Mutations in a nanobody modelled against HxsD

The N-terminal methionine of HxsD, a His-Xaa-Ser system protein from an unclassified Polynucleobacter, lies at the heart of the site examined here, where the protein's first strand meets a helical face. All structures and binding effects described below are computed predictions, and none is a measurement.

Target sequence: MEVLLTFDATVYSADAIKKAAYRSINRFAVNIAKEGNEIKCSLTFKESATDPQIKTYLDEFKKEVLDQDLRESIKKETEGVRNLILAHTFSKTGLIKDE

Starting nanobody: QVQLVESGGGLVQAGGSLRLSCAASGRIYSIYSMGWFRQAQGKEREFVATIDFEQGVEYYTNSVKGRFTISRDDATNTVYLQMNSLKPEDTAIYYCAASPSTDKGGSRSARGYDYWGQGTQVTVSS

Here is the predicted structure of the unmutated complex.
């Protein structure tokens, strides 16, 4: 069975969706296509997968996409602070040399 | 309580296209999914495609992958099945179905659907 999910590309990044898809590789195949402001995911399940299993896997995939997107946002926020700390440390090293 | 009216069936050559329509009327706010089943002569009714109204998730049987597209027009409460690259094996009576339950959304079983249309014949000639 094929399942088509559509994500808003202005809300979710393709990278977060790819990471979530990787974590699901033992459950279903994923084809990801960006079309304008939409990211379309085609999930292909084995014929042996039951309707309850497919529903469970879909719900878990959506939760994983949300989790990966949150992780990406936190990384970007902390990366900015980390880069500022590194620049400050590097500046202190240079100041020591100047003095 | 919910009436489903199908249209768009007919005779088409192999490789051709048809667009089926299913308009829902009545207590439409109680419907959580709509879709299409088909029944070829001498065969059991089989799942084709369905759409979950809550999430907009589309489900397709593997035999129609890449050829059929289900879509919804919220303004008219109409669900469409665009059928491209039709094959003789697609010949069947196509039934519109609707489910009042989120637990039954995406079901491949006809038992998951409480409301049914009268069916529209699709015939694909070789």
């Amino acid at each position: 069975m094929e399942v088509l999910l559509t994500f808003d590309a202005t809300v979710y990044s393709a990278d977060a969706i790819k990471k979530a898809a990787y974590r699901s590789i033992n459950r279903f195949a994923v084809n990801i296509a960006k079309e304008g402001n939409e990211i379309k995911c085609s999930l292909t399940f084995k014929e042996s997968a039951t309707d309850p299993q497919i529903k469970t896997y879909l719900d878990e995939f959506k939760k994983e996409v949300l989790d990966q997107d949150l992780r990406e946002s936190i990384k970007k926020e902390t990366e900015g602070v980390r880069n500022l700390i590194l620049a400050h440390t590097f500046s202190k090293t240079g100041l020591i040399k100047d003095e | 309580q919910v009436q489903l009216v199908e249209s768009g069936g007919g005779l088409v050559q192999a490789g051709g296209s048809l667009r089926l329509s299913c308009a829902a009327s009545g207590r439409i706010y109680s419907i959580y999914s709509m879709g299409w089943f088909r029944q070829a002569q001498g065969k059991e009714r089989e799942f084709v495609a369905t759409i979950d109204f809550e999430q907009g998730v589309e489900y397709y049987t593997n035999s129609v992958k890449g050829r059929f597209t289900i879509s919804r027009d919220d303004a008219t409460n109409t669900v469409y099945l665009q059928m491209n690259s039709l094959k003789p094996e697609d010949t069947a009576i196509y039934y519109c179905a609707a489910s009042p339950s989120t637990d039954k959304g995406g079901s491949r079983s006809a038992r998951g659907y409480d409301y049914w249309g009268q069916g529209t014949q699709v015939t694909v000639s070789s």

Numbering runs sequentially along each chain and follows no antibody scheme. In the starting model, binder residues Val57 to Tyr60, spanning the end of CDR2 and the adjoining framework, run alongside the target's first strand. Binder Phe47, Asn62, Tyr59 and Arg108 surround target Met1, and Arg108 forms a salt bridge with target Asp51. Each candidate is made from, and compared with, the template, meaning the best design up to that point. Mutations are always in the binder.

(1) Modeling suggests that, with phenylalanine in place of Ser107 in CDR3, the binder gains affinity. The serine only grazes target Asp51, whereas the ring lies against target Met1, Asp51, Ile54 and Lys55, and the residue's backbone hydrogen-bonds to Asp51. Burying this largely nonpolar patch probably outweighs the contact that binder Tyr59 loses with Met1. This candidate becomes the template.

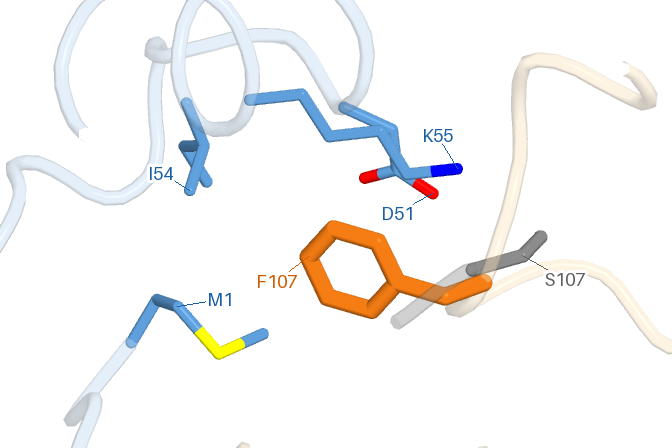
Phenylalanine (orange) in place of Ser107 (gray), with target Met1, Asp51, Ile54 and Lys55 in blue. The close-ups each come from a single predicted structure, whose polar contacts are dashed; the text follows the consensus of the predictions, so the two can differ.

(2) With arginine in place of Tyr59 in CDR2 and leucine in place of Thr102 in CDR3, the binder is expected to show a large loss in affinity. The complex can no longer be modelled reliably. Tyr59 rests against target Val3 and Leu58, a hydrophobic surface unlikely to suit a charge, while Thr102 merely brushes target Lys55. The tyrosine is the likelier loss, although this pair cannot establish that.

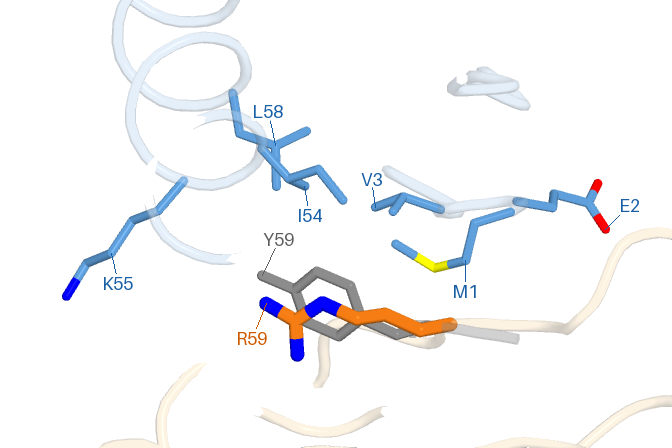
Arginine in place of Tyr59, with target Met1, Glu2, Val3, Ile54, Lys55 and Leu58.

(3) Predicted affinity with alanine in place of Ser109 in CDR3 turns out about the same. The serine has only a glancing contact with target Asp51, and the alanine has no consistent partner. The hydroxyl appears dispensable, and the template stands.

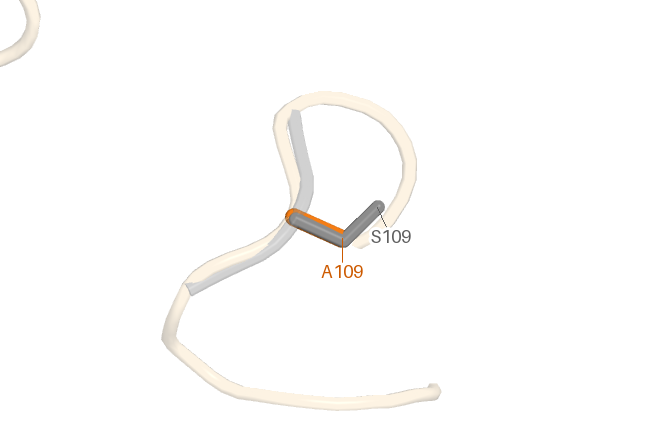
Alanine in place of Ser109, with no target residue near enough to be drawn.

(4) As for glutamate in place of Asp52 in CDR2, together with threonine in place of Lys104 in CDR3, the binder ends up binding better in the model. Asp52 makes no lasting contact, but glutamate, longer by one methylene, forms a salt bridge with target Lys55. Neither residue at position 104 steadily engages the target. The bridge is a plausible explanation, though the mutations are not tested separately. Both pass into the new template.

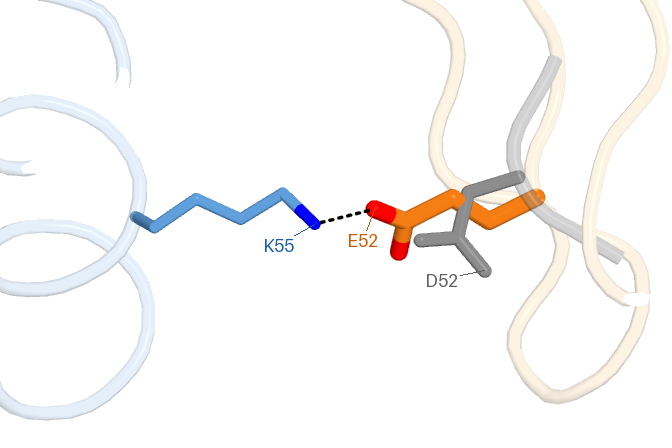
Glutamate in place of Asp52, with target Lys55.

(5) Modeling suggests that asparagine in place of Tyr59 costs the binder much of its affinity. No dependable binding arrangement emerges. Since this mutation stands alone, the loss belongs to position 59: a short, polar amide presumably cannot cover target Val3 and Leu58 as the aromatic ring does.

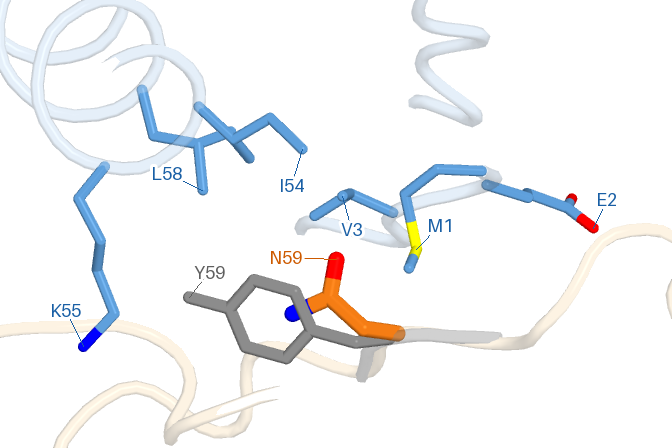
Asparagine in place of Tyr59, overlaid on the earlier design's pose, with target Val3, Leu58 and nearby residues.

(6) With threonine in place of Val57 and leucine in place of Tyr59, both in CDR2, the binder is predicted to fall far below the template in affinity. Threonine keeps the valine's contact with target Leu5. Leucine still meets target Val3 but no longer reaches target Leu58, and the salt bridge from binder Glu52 to target Lys55 disappears. Hydrophobic character alone may be insufficient at position 59, though the threonine could share the blame.

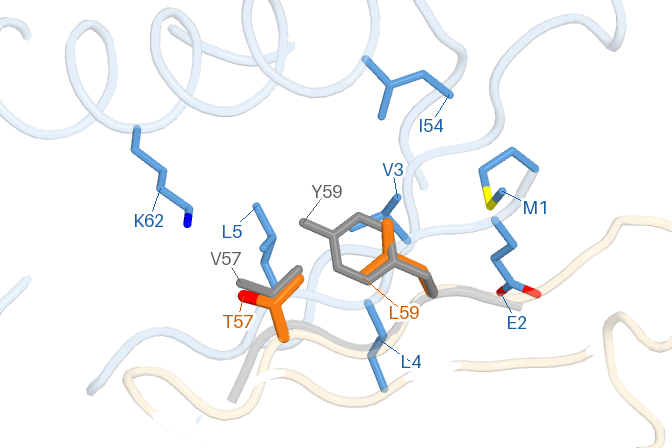
Leucine in place of Tyr59 and threonine in place of Val57, with target Met1 through Leu5, Ile54 and Lys62.

(7) Computed affinity with threonine in place of Gly105 and isoleucine in place of Arg108, both in CDR3, turns out much lower. Isoleucine still touches target Met1 and Asp51 but lacks the arginine's salt bridge to Asp51 and its hydrogen bonds to that residue and the backbone of target Ala49. Binder Phe107 also loses its hydrogen bond, and Glu52 its salt bridge. Light contact between Thr105 and Asp51, and added packing between binder Asn62 and Met1, evidently do not compensate.

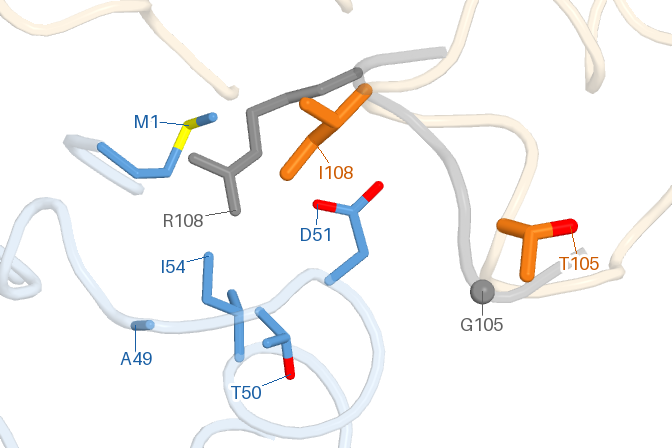
Isoleucine in place of Arg108 and threonine in place of Gly105, with target Met1, Ala49, Thr50, Asp51 and Ile54.

(8) As for glutamate in place of Tyr32 in CDR1, the binder is expected to bind about as well as before. The tyrosine only skims target Lys55, and the glutamate forms no stable contact despite its complementary charge. An acid near a lysine seems to offer little unless the two actually pair. The mutation is not kept.

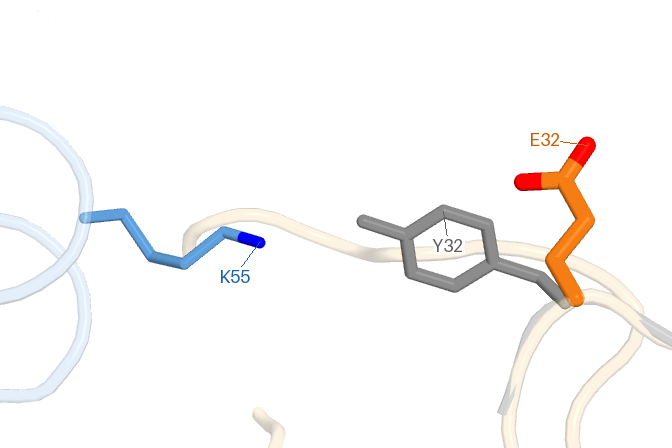
Glutamate in place of Tyr32, with target Lys55.

(9) Modeling suggests that, with threonine in place of Gly105 on its own, the binder retains its affinity. Unlike the glycine, threonine sits against target Pro52. Target Lys55 also gains a hydrogen bond from binder Tyr59 and contact with binder Thr104. These additions bring no clear benefit, so the template is unchanged, but the tolerance of Thr105 points to the removal of Arg108 as the main problem in candidate 7.

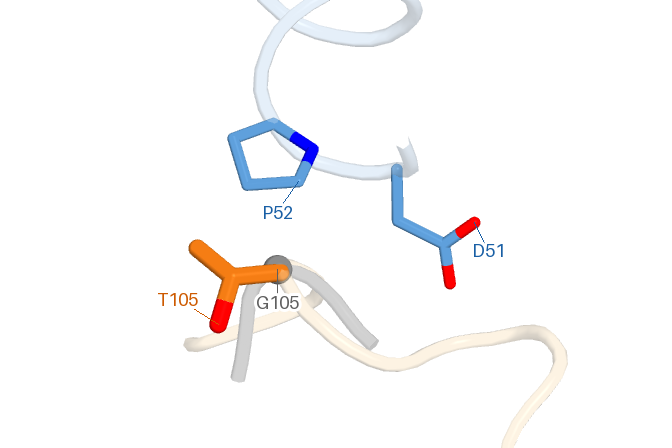
Threonine in place of Gly105, with target Asp51 and Pro52.

(10) With threonine in place of Val57 as the sole mutation, the binder is predicted to match the template in affinity. The two side chains have similar branched shapes, and both lie against target Leu5. Valine is retained. This result implicates the leucine at position 59 in the loss seen with candidate 6.

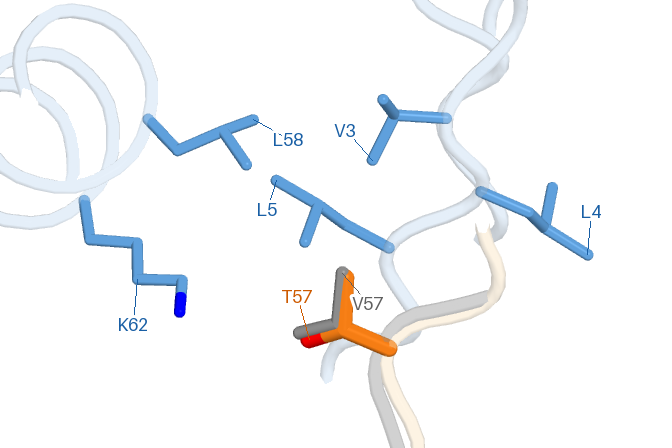
Threonine in place of Val57, with target Val3, Leu4, Leu5, Leu58 and Lys62.

(11) Predicted affinity with leucine in place of Glu58 in CDR2 and arginine in place of Gly106 in CDR3 turns out far lower. Leucine preserves both the backbone hydrogen bond and the packing with target Leu4, and arginine, like glycine, hardly meets target Asp51. The contacts do not explain the loss, and it cannot be assigned to either mutation.

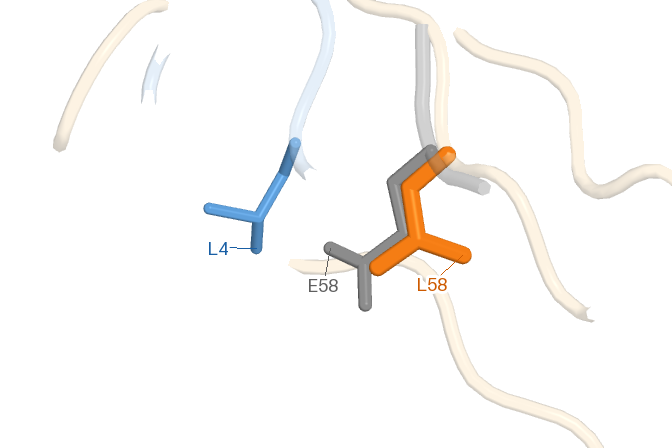
Leucine in place of Glu58, with target Leu4.

(12) As for tryptophan in place of Glu52, the binder ends up binding much worse in the model. Its position on the target becomes uncertain. The indole cannot form the salt bridge with target Lys55, and its bulk may also crowd the interface, since the small aspartate was accommodated here without any bridge.

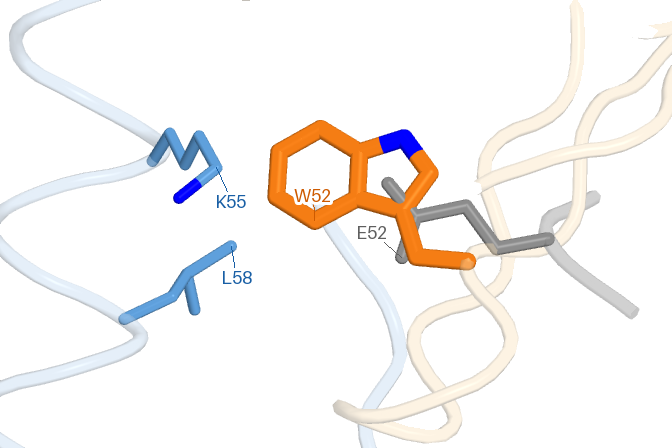
Tryptophan in place of Glu52, with target Lys55 and Leu58.

(13) Modeling suggests that, with glutamine in place of Tyr59 and serine in place of Gly106, the binder loses a great deal of affinity. No trustworthy complex is obtained. Gly106 has only marginal contact with target Asp51, so losing the ring over target Val3 and Leu58 is the more obvious cause, in keeping with the asparagine result. A contribution from the serine cannot be excluded.

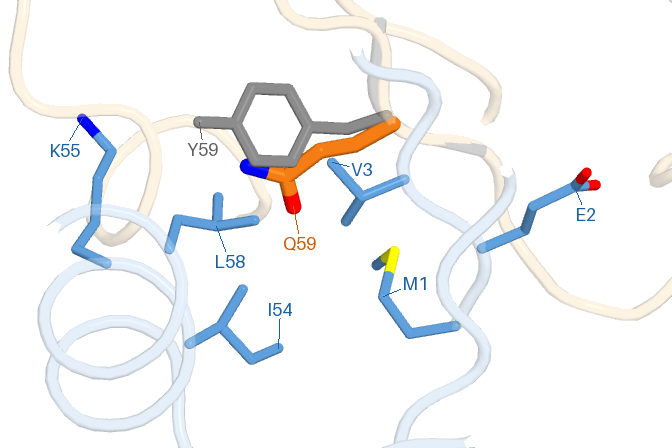
Glutamine in place of Tyr59, overlaid on the earlier design's pose, with target Val3, Leu58 and nearby residues.

(14) With glutamine in place of Val57 and threonine in place of Tyr59, the binder is expected to show a steep drop in affinity. The model fails to settle on a binding mode. Both mutations put polar groups where the template meets hydrophobic target residues: Leu5 for position 57, and Val3 and Leu58 for position 59. Their separate effects are unresolved.

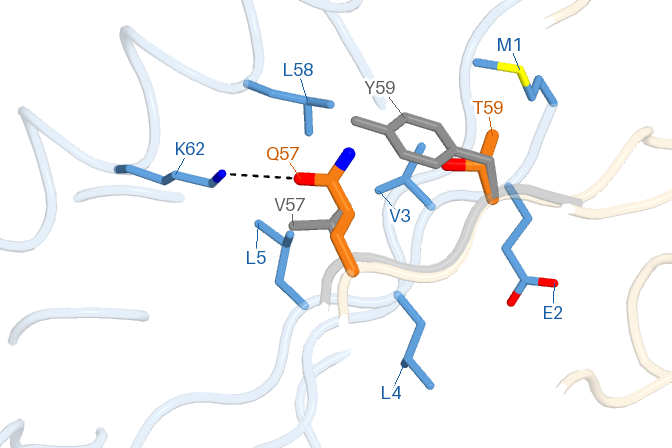
Glutamine in place of Val57 and threonine in place of Tyr59, with target Met1 through Leu5, Leu58 and Lys62.

(15) Computed affinity with arginine in place of Gly105 and lysine in place of Phe107 turns out sharply lower. The binder cannot be placed with confidence. Gly105 has no regular partner, but the ring of Phe107 covers target Met1, Asp51, Ile54 and Lys55. Losing that cover, and adding positive charge near Lys55, could each contribute.

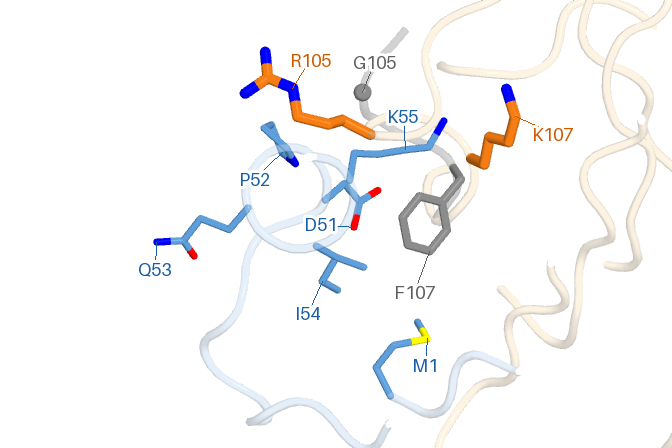
Lysine in place of Phe107 and arginine in place of Gly105, overlaid on the earlier design's pose, with target Met1 and Asp51 through Lys55.

(16) As for threonine in place of Glu58, the binder is predicted to bind worse. The backbone hydrogen bond to target Leu4 survives, but the packing against that residue is lost, perhaps because threonine is too short. Reach may not be the whole story, as leucine preserves that packing in candidate 11, which fares poorly with its second mutation.

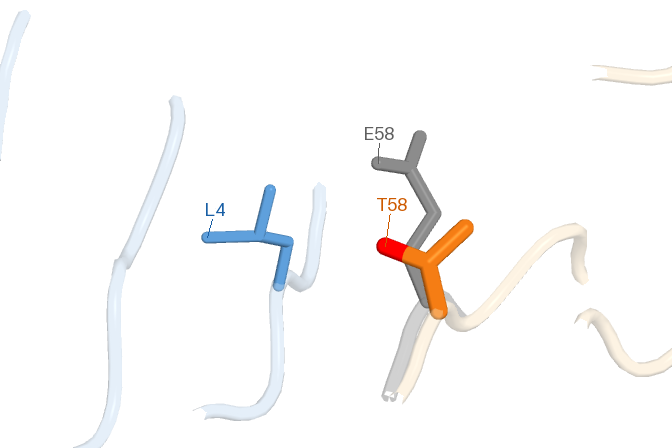
Threonine in place of Glu58, with target Leu4.

(17) Modeling suggests that, with valine in place of Phe107 and alanine in place of Arg108, the binder loses affinity. Valine only grazes target Met1 and Asp51 and no longer reaches Ile54 or Lys55. Of the arginine's interactions, alanine keeps just the backbone hydrogen bond to Asp51, and binder Glu52 loses its salt bridge too. Both smaller side chains probably leave the site underfilled. Why the loss is milder than in candidate 7 is unclear from the contacts.

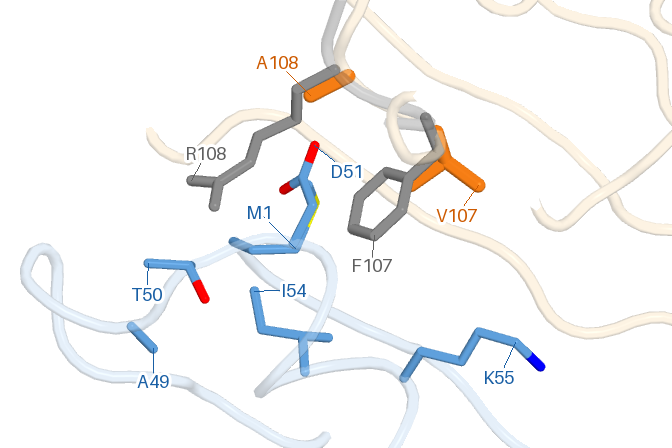
Alanine in place of Arg108 and valine in place of Phe107, with target Met1, Ala49, Thr50, Asp51, Ile54 and Lys55.

(18) With tyrosine in place of Glu52 and tryptophan in place of Gly56, both in CDR2, the binder is expected to show much weaker affinity than the template. Where glycine brushes target Leu4, tryptophan contacts target Thr6 and forms a backbone hydrogen bond with it. Binder Tyr60 and Asn62 also gain packing against target Glu2 and Met1, respectively. However, target Lys55 loses both its salt bridge and its contact with binder Phe107, and binder Gln55 loses its hydrogen bond to target Lys62. Gains along the strand apparently fail to offset losses on the helical face.

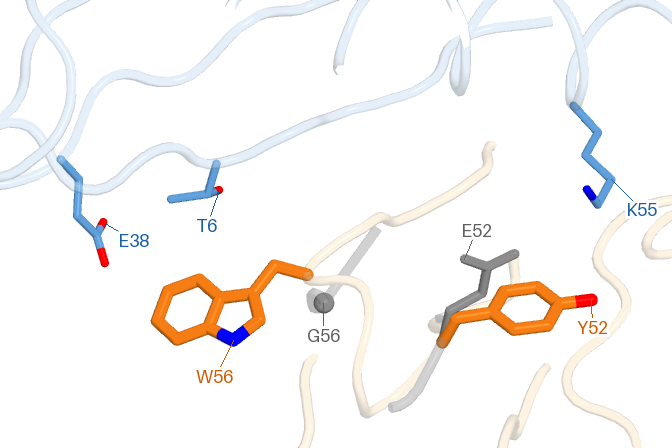
Tryptophan in place of Gly56 and tyrosine in place of Glu52, with target Thr6, Glu38 and Lys55.

The best design overall is candidate 4, which carries Glu52, Thr104 and Phe107. It is predicted to bind far better than the starting nanobody, although confidence in its modelled interface is only moderate.

Final sequence: QVQLVESGGGLVQAGGSLRLSCAASGRIYSIYSMGWFRQAQGKEREFVATIEFEQGVEYYTNSVKGRFTISRDDATNTVYLQMNSLKPEDTAIYYCAASPSTDTGGFRSARGYDYWGQGTQVTVSS

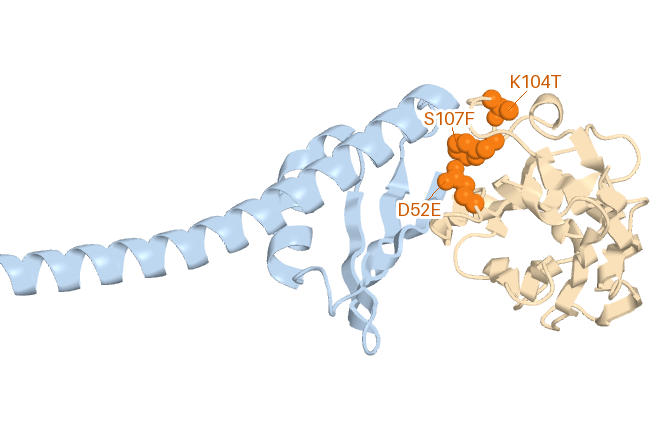
The final complex, with the target in pale blue, the binder in pale orange and side chains that differ from the start as orange spheres.

The predictions favor a binder that pairs with the target's first strand while covering the adjacent helical face. Along the strand, the backbones of binder Glu58 and Tyr60 hydrogen-bond to target Leu4 and Glu2. Glutamate is preferred to threonine at position 58, and either valine or threonine serves at position 57, against target Leu5. Aromatic rings are favored at the nonpolar patches: Tyr59 over target Val3 and Leu58, and Phe107 over target Met1 and Ile54. The target's charged helical residues are best met by long, complementary side chains, with binder Arg108 at Asp51 and Glu52 at Lys55. Binder Phe47, Asn62 and Gln55 provide further contacts, though they are never varied.

The predictions disfavor every tested replacement of Tyr59, bulky aromatics at position 52, and candidates that give up Phe107 or Arg108. Both candidates that alter Gly106 also fare poorly, though each carries another mutation. Binder positions 32, 105 and 109 tolerate the single mutations tried without predicted gain, so added contacts at the periphery appear to matter less than keeping the central rings and salt bridges intact.